Nanobody changes against an OmpR/PhoB-type domain

The nanobody covered a patch on a Micromonospora OmpR/PhoB-type domain-containing protein where a loop runs into a helix, beside a strand and its turn. All structures and binding outcomes here were computed, not measured.

Target sequence: MALGRLVVDQQRQQVSWAGQVLPLTRLERDVLAALASPPLRVWTYQQLYERVWGADYLEDAAAVRSTVKRLRAKLRDANATVAVESARGVGYSLVDANSHGRH

Starting nanobody, numbered sequentially along the chain: QVQLQESGGGLVQAGGSLRLSCKASGITVSRYVMTWYRQAPGKERELVALILPDGRTWTVDSVKGRFTISRDNVQNTVYLEMNNLKPEDTAVYYCNANDKRGIIDYWGQGTQVTVSS

The two are predicted to dock like this:
């Protein structure tokens, strides 16, 4: 299920917002696809790393954080109303930015 | 046969307290990401609090300082202590167990919490 107007196309390995393909790298796309499966759920650093990088998580979230930073910038550039929200010390979730102000 | 059984819900006055329990069988709660969700009528299910296998916890900002998640590994039970309850906390509360890789989810049946003004 997509959140808002975000669409994950696994066959074409593309993610789009409002019909426009986002210029994501493979890692950015795979992180976003994981967060969207399902959205509104906290994905831990370990879960994201192992699912996307395909290797054991060695207690270093730097790759995940760096990828999320670049992903956030691209979502902003696309004027997407979804956001990657931090669950501090735990991981990330994909949320509807229209709901962001509710805490 | 994995089962998660929530209990401890009910009707409570605003400002009151409840403690929800999620007793697990068929899994060991300390090996899973254990999460409380809630769903109010007409709304999407939302995450409330979670506890990681290593014991770190997180709560959503709207309940921070009022709700506390905890775990008893001997009883194989996860708790949600809810204090200073508000009418907007009214919802069905669900326990969820998600494995370390994020592949497998188990859900309880839910317990109703109703907060009257």
């Amino acid at each position: 299920m997509a959140l808002g107007r975000l669409v994950v196309d696994q066959q074409r390995q593309q993610v789009s917002w409002a019909g426009q393909v986002l210029p994501l790298t493979r890692l950015e796309r795979d992180v976003l696809a994981a967060l969207a499966s399902p959205p509104l759920r906290v994905w831990t650093y370990q879960q994201l790393y192992e699912r996307v990088w395909g290797a054991d998580y060695l207690e270093d979230a730097a790759a995940v954080r760096s990828t999320v930073k670049r992903l956030r910038a691209k979502l902003r550039d696309a004027n997407a109303t979804v956001a990657v929200e931090s669950a501090r010390g735990v991981g990330y979730s994909l949320v509807d930015a229209n709901s962001h102000g509710r805490h | 046969q994995v089962q998660l059984q929530e209990s401890g819900g009910g009707l409570v006055q605003a400002g009151g307290s409840l403690r929800l329990s999620c007793k697990a069988s068929g899994i060991t709660v300390s090996r899973y990401v254990m999460t409380w969700y809630r769903q109010a009528p007409g709304k999407e299910r939302e995450l409330v609090a979670l506890i990681l296998p290593d014991g770190r916890t997180w709560t959503v900002d709207s309940v921070k300082g009022r709700f506390t998640i905890s775990r008893d590994n001997v009883q194989n039970t996860v708790y949600l202590e809810m204090n200073n309850l508000k009418p907007e906390d009214t919802a069905v509360y669900y326990c969820n167990a998600n494995d370390k890789r994020g592949i497998i989810d188990y859900w309880g049946q839910g317990t109703q919490v109703t907060v009257s003004s």

In this first lead, the binder's Leu47, Leu50, Leu52 and Trp58 covered the target's Val42, Ala87 and Val90, while CDR3 hydrogen-bonded to the target's Arg41 and Gln47. Each mutant was made from the current lead and compared with it. Changed residues are always the binder's.

Mutant 1. Put simply, glutamate in place of Leu52, valine in place of Arg101 and aspartate in place of Gly102 made predicted binding much weaker. Leu52 had rested on the target's Val90, while the CDR3 pair had only grazed the helix region. No reliable complex emerged. Putting charge beside a valine may have been costly, but no change was isolated.

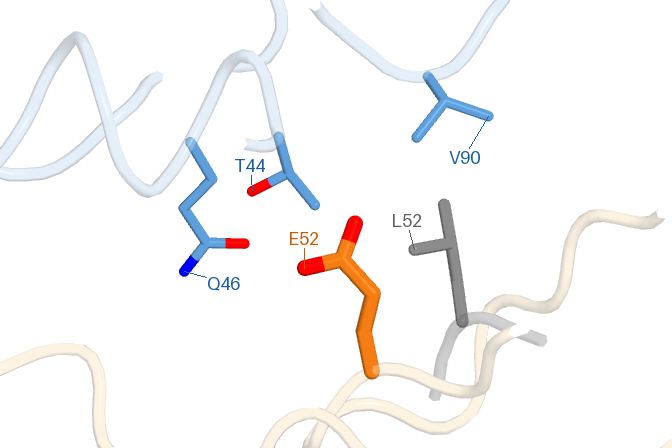
Glutamate in place of Leu52 near the target's Thr44, Gln46 and Val90, with the old side chain gray, the new one orange and target residues blue. Here and below, any dashes link polar atoms that lie close in one sampled model; the discussion ignores those that don't recur across predictions.

Mutant 2. Predicted binding, given arginine in place of Asn98, stayed level. This CDR3 position traded hydrogen bonds to the target's Arg41 and Gln47 for packing against its Trp43. Arginine lies well against aromatic rings, which perhaps offset the loss.

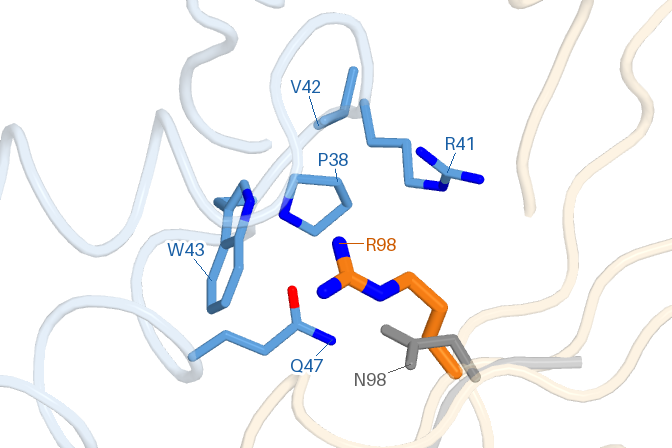
Arginine in place of Asn98, with the target's Arg41, Trp43 and Gln47.

Mutant 3. When lysine was introduced in place of Arg101, the predicted verdict was essentially no change. Arginine had brushed the target's Gln47 and Glu50, and lysine brushed only Gln47. The charge was kept, and there had apparently been little contact to lose.

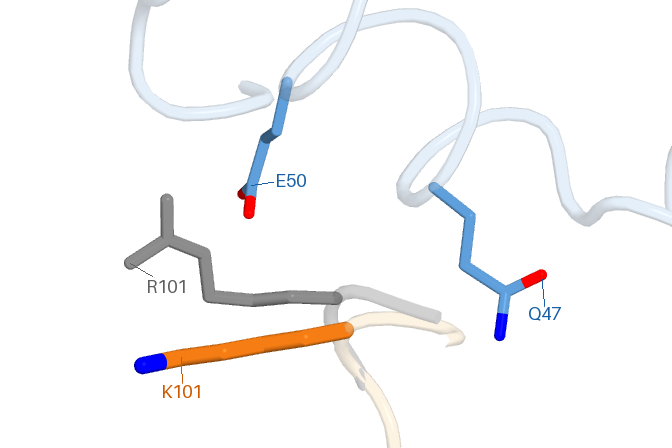
Lysine in place of Arg101, with the target's Gln47 and Glu50.

Mutant 4. Tryptophan in place of Gly102 made the binder stick less tightly in the prediction. Glycine had sat lightly against the target's Arg41, Trp43, Gln47 and Arg51, and the mutant had no dependable pose. CDR3 probably needed glycine's small size or backbone freedom here.

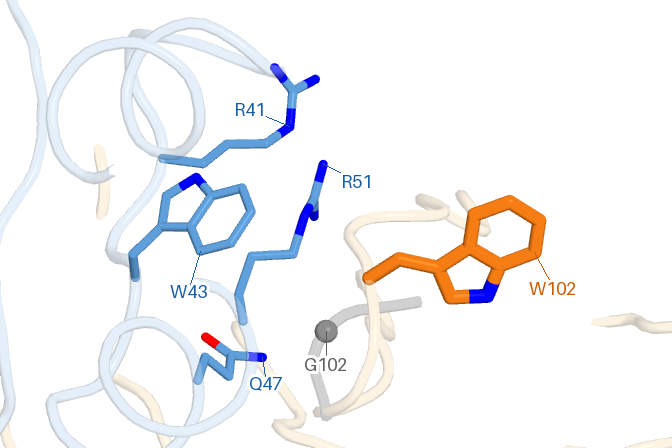
Tryptophan in place of Gly102, with the target's Arg41, Trp43, Gln47 and Arg51.

Mutant 5. With glutamine in place of Trp58, computed binding dropped. The CDR2 ring had lain on the target's Val42 and Ala87, and without it the binder's position became uncertain. A flexible amide was presumably a poor cover for these nonpolar residues.

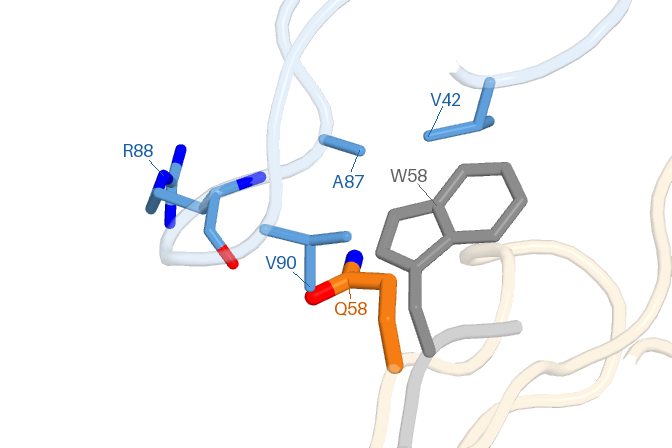
Glutamine in place of Trp58, with the target's Val42, Ala87, Arg88 and Val90.

Mutant 6. For isoleucine in place of Val33, phenylalanine in place of Leu50 and lysine in place of Asn98, the predicted verdict was severe impairment. No credible pose replaced the old one, in which Leu50 had fitted against the target's Val42 and Val90. Crowding there was one possible cause, though the other changes could have contributed.

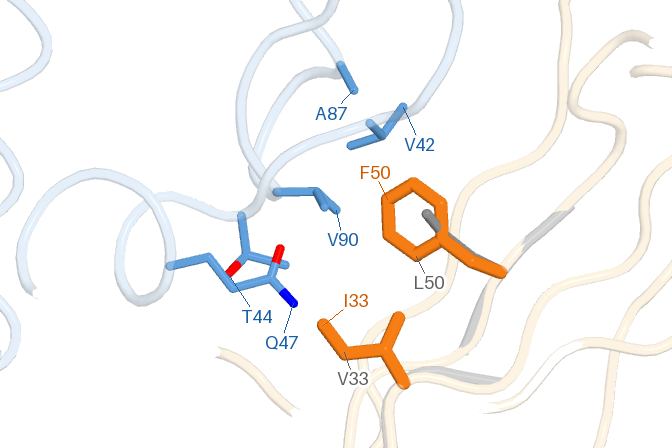
Phenylalanine in place of Leu50 and isoleucine in place of Val33, laid onto the earlier pose near the target's Val42, Thr44 and Val90.

Mutant 7. Put simply, tyrosine in place of Lys100 loosened predicted binding. Lysine had only skimmed the target's Gln46 and Gln47, so lost contacts hardly explained why the mutant could not be placed reliably. A flexible, positive side chain may suit this polar helix better than a ring.

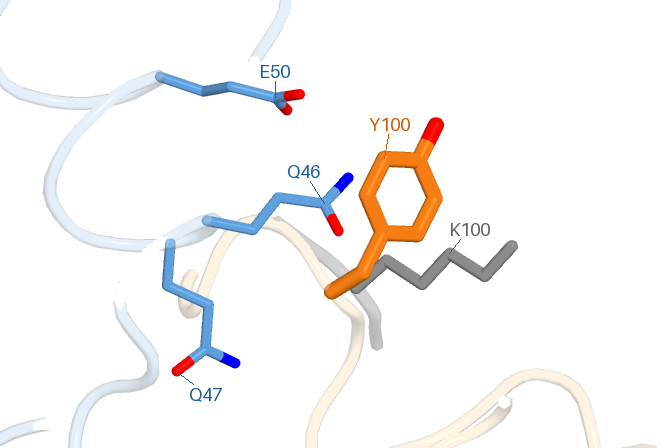
Tyrosine in place of Lys100, with the target's Gln46, Gln47 and Glu50.

Mutant 8. Expected binding, given proline in place of Val33, fell. This CDR1 valine had made slight contact with the target's Thr44 and Gln47, and no trustworthy pose remained. Proline restricts the backbone and lacks an amide hydrogen, so it may have disturbed the binder's own structure.

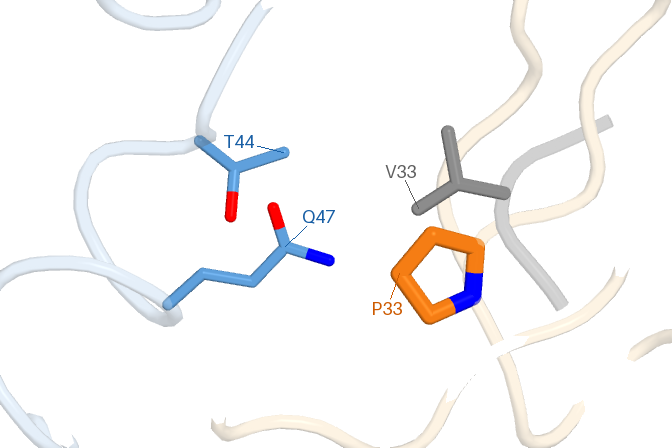
Proline in place of Val33, with the target's Thr44 and Gln47.

Mutant 9. When proline went in place of Leu52, lysine in place of Arg56 and asparagine in place of Asp99, the predicted verdict was no real change. Packing on the target's Val90 thinned, and the hydrogen bond to its Gly89 backbone disappeared. Position 99 still bonded to the target's Gln47, since it did so through its backbone. The binder's Lys100 gained a salt bridge with the target's Glu50, possibly compensating for the losses.

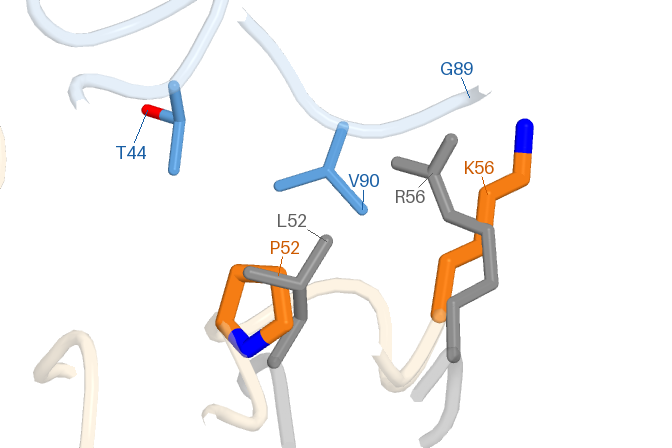
Proline in place of Leu52 and lysine in place of Arg56, with the target's Thr44, Gly89 and Val90.

Mutant 10. Glutamine in place of Asn98 made the binder stick far more tightly in the prediction. Asparagine had hydrogen-bonded to the target's Arg41 and Gln47. Glutamine kept the Gln47 bond, lay against Arg41 and bonded to the Val42 backbone, a reach its extra methylene probably allowed. In the framework, the binder's Tyr37 also bonded to that backbone, and its Glu44 met the target's Leu40, though near the like-charged Asp96. This became the current lead.

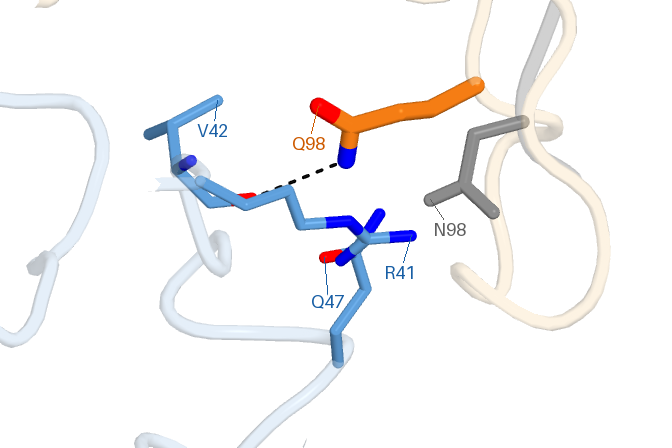
Glutamine in place of Asn98, with the target's Arg41, Val42 and Gln47.

Mutant 11. With arginine in place of Lys100, modelled binding held steady. Lysine had packed against the target's Gln46, whereas arginine only grazed Thr44, Gln46 and Gln47. Either long, positive side chain seemed acceptable, and the lead was kept.

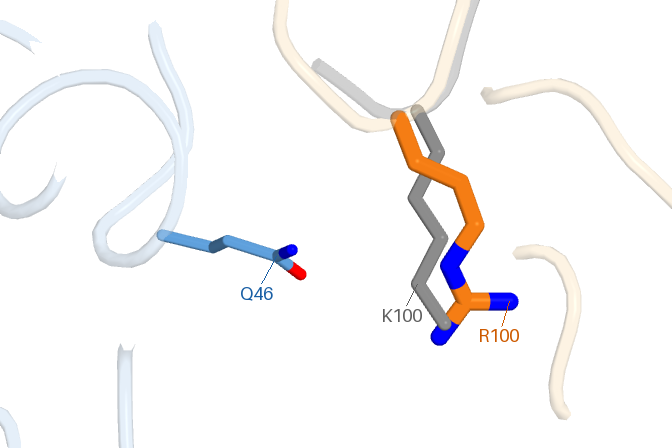
Arginine in place of Lys100, with the target's Gln46.

Mutant 12. For valine in place of Pro53, arginine in place of Lys100 and isoleucine in place of Gly102, the predicted verdict was heavy impairment. No firm pose was found. Pro53 had made no steady contact, but the Gly102 backbone had bonded to the target's Arg41. Arginine alone had been harmless, so suspicion fell on losing the glycine or proline, both residues that shape loops.

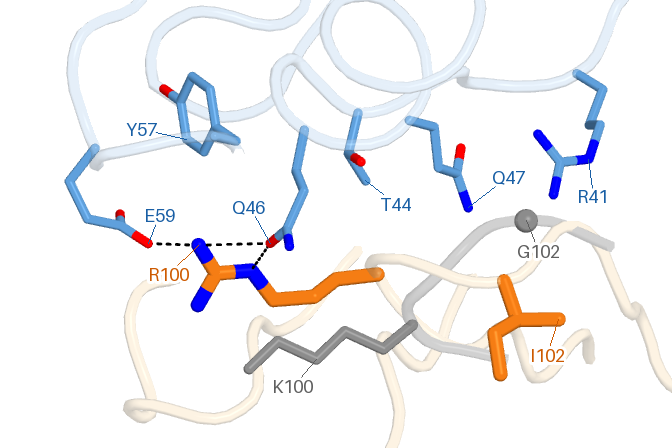
Isoleucine in place of Gly102 and arginine in place of Lys100, with target residues including Arg41, Gln46 and Gln47.

Mutant 13. Put simply, tyrosine in place of Leu52, aspartate in place of Gln98 and valine in place of Arg101 greatly weakened predicted binding. The pose became unreliable. Aspartate is shorter than glutamine and cannot donate its hydrogen bonds, and valine could not keep the salt bridge Arg101 now made with the target's Glu50. Any of the changes might have mattered.

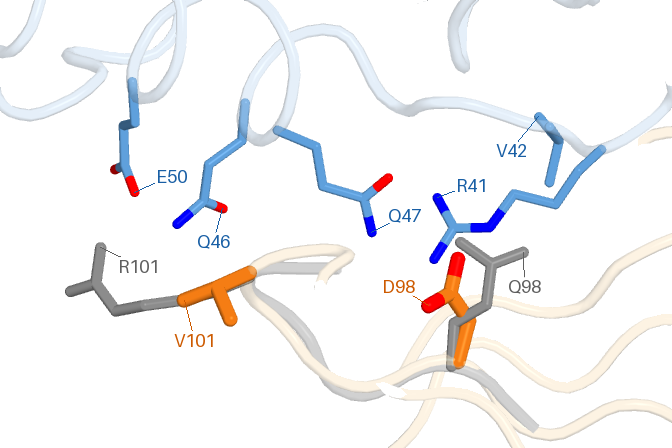
Valine in place of Arg101 and aspartate in place of Gln98, laid onto the earlier pose near the target's Arg41, Val42, Gln47 and Glu50.

Mutant 14. Computed binding, given phenylalanine in place of Leu52, lysine in place of Arg56 and leucine in place of Arg101, declined. Phenylalanine packed on the target's Thr44 and Val90, where leucine had only brushed Val90, and position 56 stayed marginal. Leu101 lay against the target's Glu50 without a salt bridge, a loss that may have outweighed the added packing.

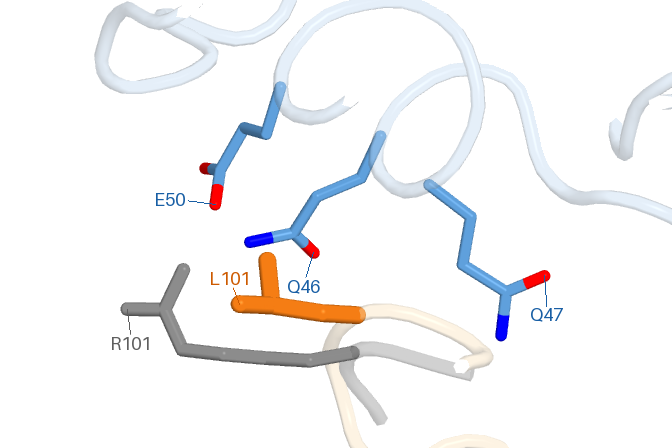
Leucine in place of Arg101, with the target's Gln46, Gln47 and Glu50.

Mutant 15. When tyrosine was put in place of Leu50, alanine in place of Asp99 and valine in place of Arg101, the predicted verdict was marked impairment. No convincing complex formed. As in mutant 6, a ring had replaced the leucine on the target's Val42 and Val90, but the charge that paired with its Glu50 was gone too, leaving the cause open.

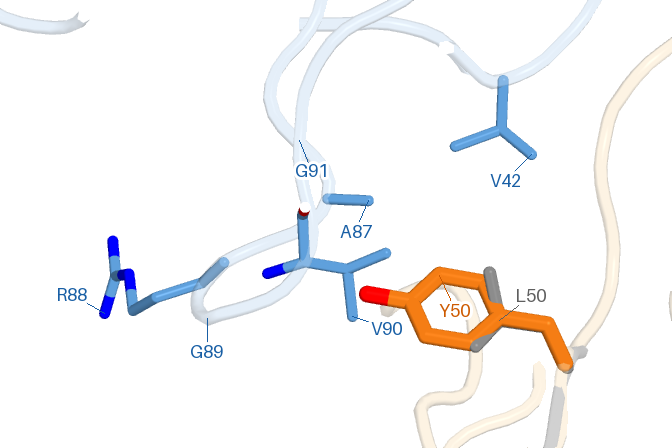
Tyrosine in place of Leu50, laid onto the earlier pose near the target's Val42, Ala87 and Val90.

Mutant 16. Leucine in place of Val33, tyrosine in place of Trp58 and arginine in place of Lys100 tightened predicted binding. Position 33 still skimmed the target's Thr44, and position 100 still rested on its Gln46. Tryptophan had by now covered the target's Ala87 and Val90, while tyrosine covered Ala87 and Arg88. The smaller ring may have suited that turn, but neither it nor the leucine was tested alone. All three changes passed into the current lead.

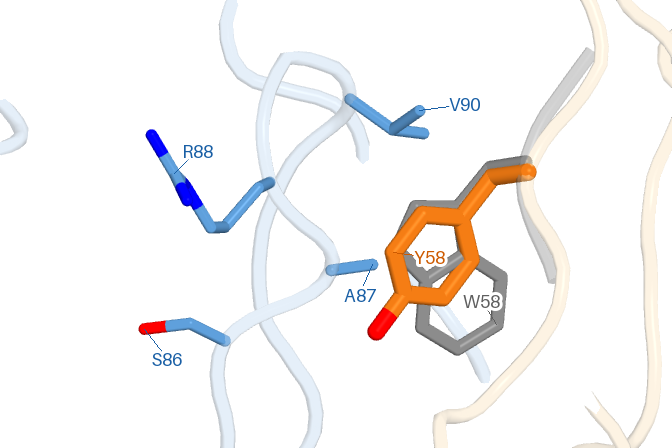
Tyrosine in place of Trp58, with the target's Ser86, Ala87, Arg88 and Val90.

Mutant 17. Predicted binding, given tryptophan in place of Gln98, dropped sharply. The ring packed on the target's Pro38, Arg41, Trp43 and Gln47, but glutamine's hydrogen bonds vanished and the binder shifted. Its Tyr37 left the target's Val42 backbone for Arg41, and its Glu44 left the target's Leu40. Broader packing apparently could not replace well-placed polar bonds.

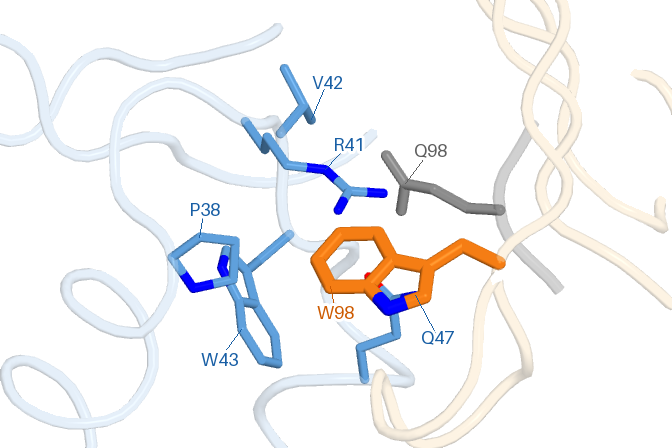
Tryptophan in place of Gln98, with the target's Pro38, Arg41, Val42, Trp43 and Gln47.

Mutant 18. For isoleucine in place of Leu33, arginine in place of Gln98 and lysine in place of Arg101, the predicted verdict was strong impairment. Positions 33 and 101 touched only lightly before and after. Arg98 kept the bond to the target's Val42 backbone but not to its Gln47. The binder's Arg45 and Gly102 also lost hydrogen bonds, to the target's Leu40 and Arg41 respectively. Arginine had matched asparagine earlier but probably fell short of glutamine, though it was not isolated here.

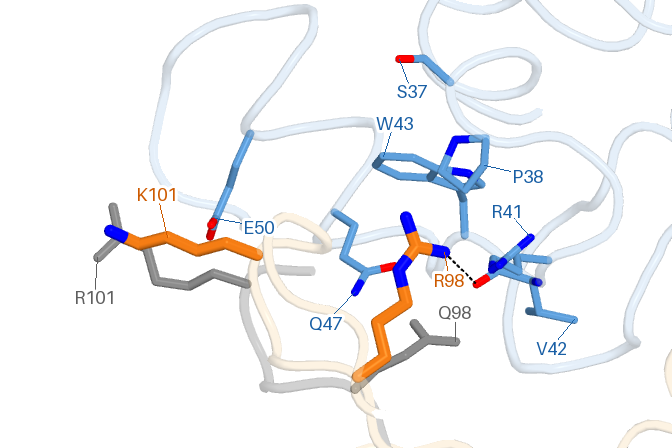
Arginine in place of Gln98 and lysine in place of Arg101, with target residues including Arg41, Val42, Trp43 and Gln47.

Mutant 19. Put simply, lysine in place of Leu50, arginine in place of Tyr58 and histidine in place of Arg100 left predicted binding far weaker. The binder had no assured placement. The CDR2 changes put positive charges where leucine had covered the target's Val42 and Val90 and tyrosine its Ala87 and Arg88. Buried charge and repulsion were plausible causes, inseparable from the histidine's effect.

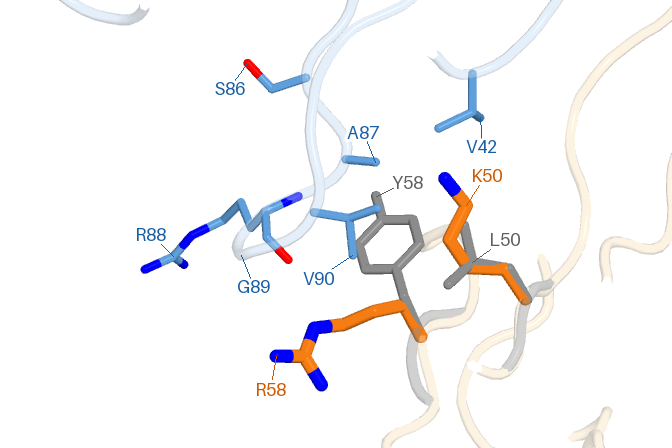
Arginine in place of Tyr58 and lysine in place of Leu50, laid onto the earlier pose near the target's Val42, Ala87, Arg88 and Val90.

The best design was mutant 16, which carried Leu33, Tyr58, Gln98 and Arg100. It was predicted to bind far better than the start, with a confidently modelled interface.

Final sequence: QVQLQESGGGLVQAGGSLRLSCKASGITVSRYLMTWYRQAPGKERELVALILPDGRTYTVDSVKGRFTISRDNVQNTVYLEMNNLKPEDTAVYYCNAQDRRGIIDYWGQGTQVTVSS

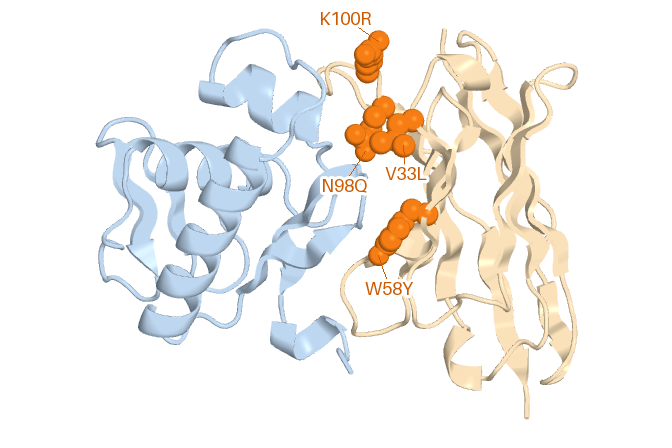
The final complex, with the target pale blue, the binder pale orange and side chains that differ from the start as orange spheres.

The predictions favored a binder that hydrogen-bonds along the target's Leu40 to Val42 loop and to its Gln47. Glutamine at binder position 98 gave the clearest gain, apparently combining the right reach with an amide that both donates and accepts. Around it, the binder's Tyr37 and Arg45 bonded to the loop's backbone, its Asp105 and Gly102 backbone held the target's Arg41, and its Asp99 backbone met the target's Gln47.

On the target's Val42, Val90 and Ala87, the predictions favored nonpolar cover from leucine at binder position 50 and an aromatic ring at 58. Beside the target's helix, they favored lysine or arginine at 100 and 101. They disfavored tryptophan at 98 or 102, proline at 33, glutamine at 58 and tyrosine at 100. Rings or charge at 50 and uncharged residues at 101 also fared poorly, but only alongside other changes, so those warnings are less certain.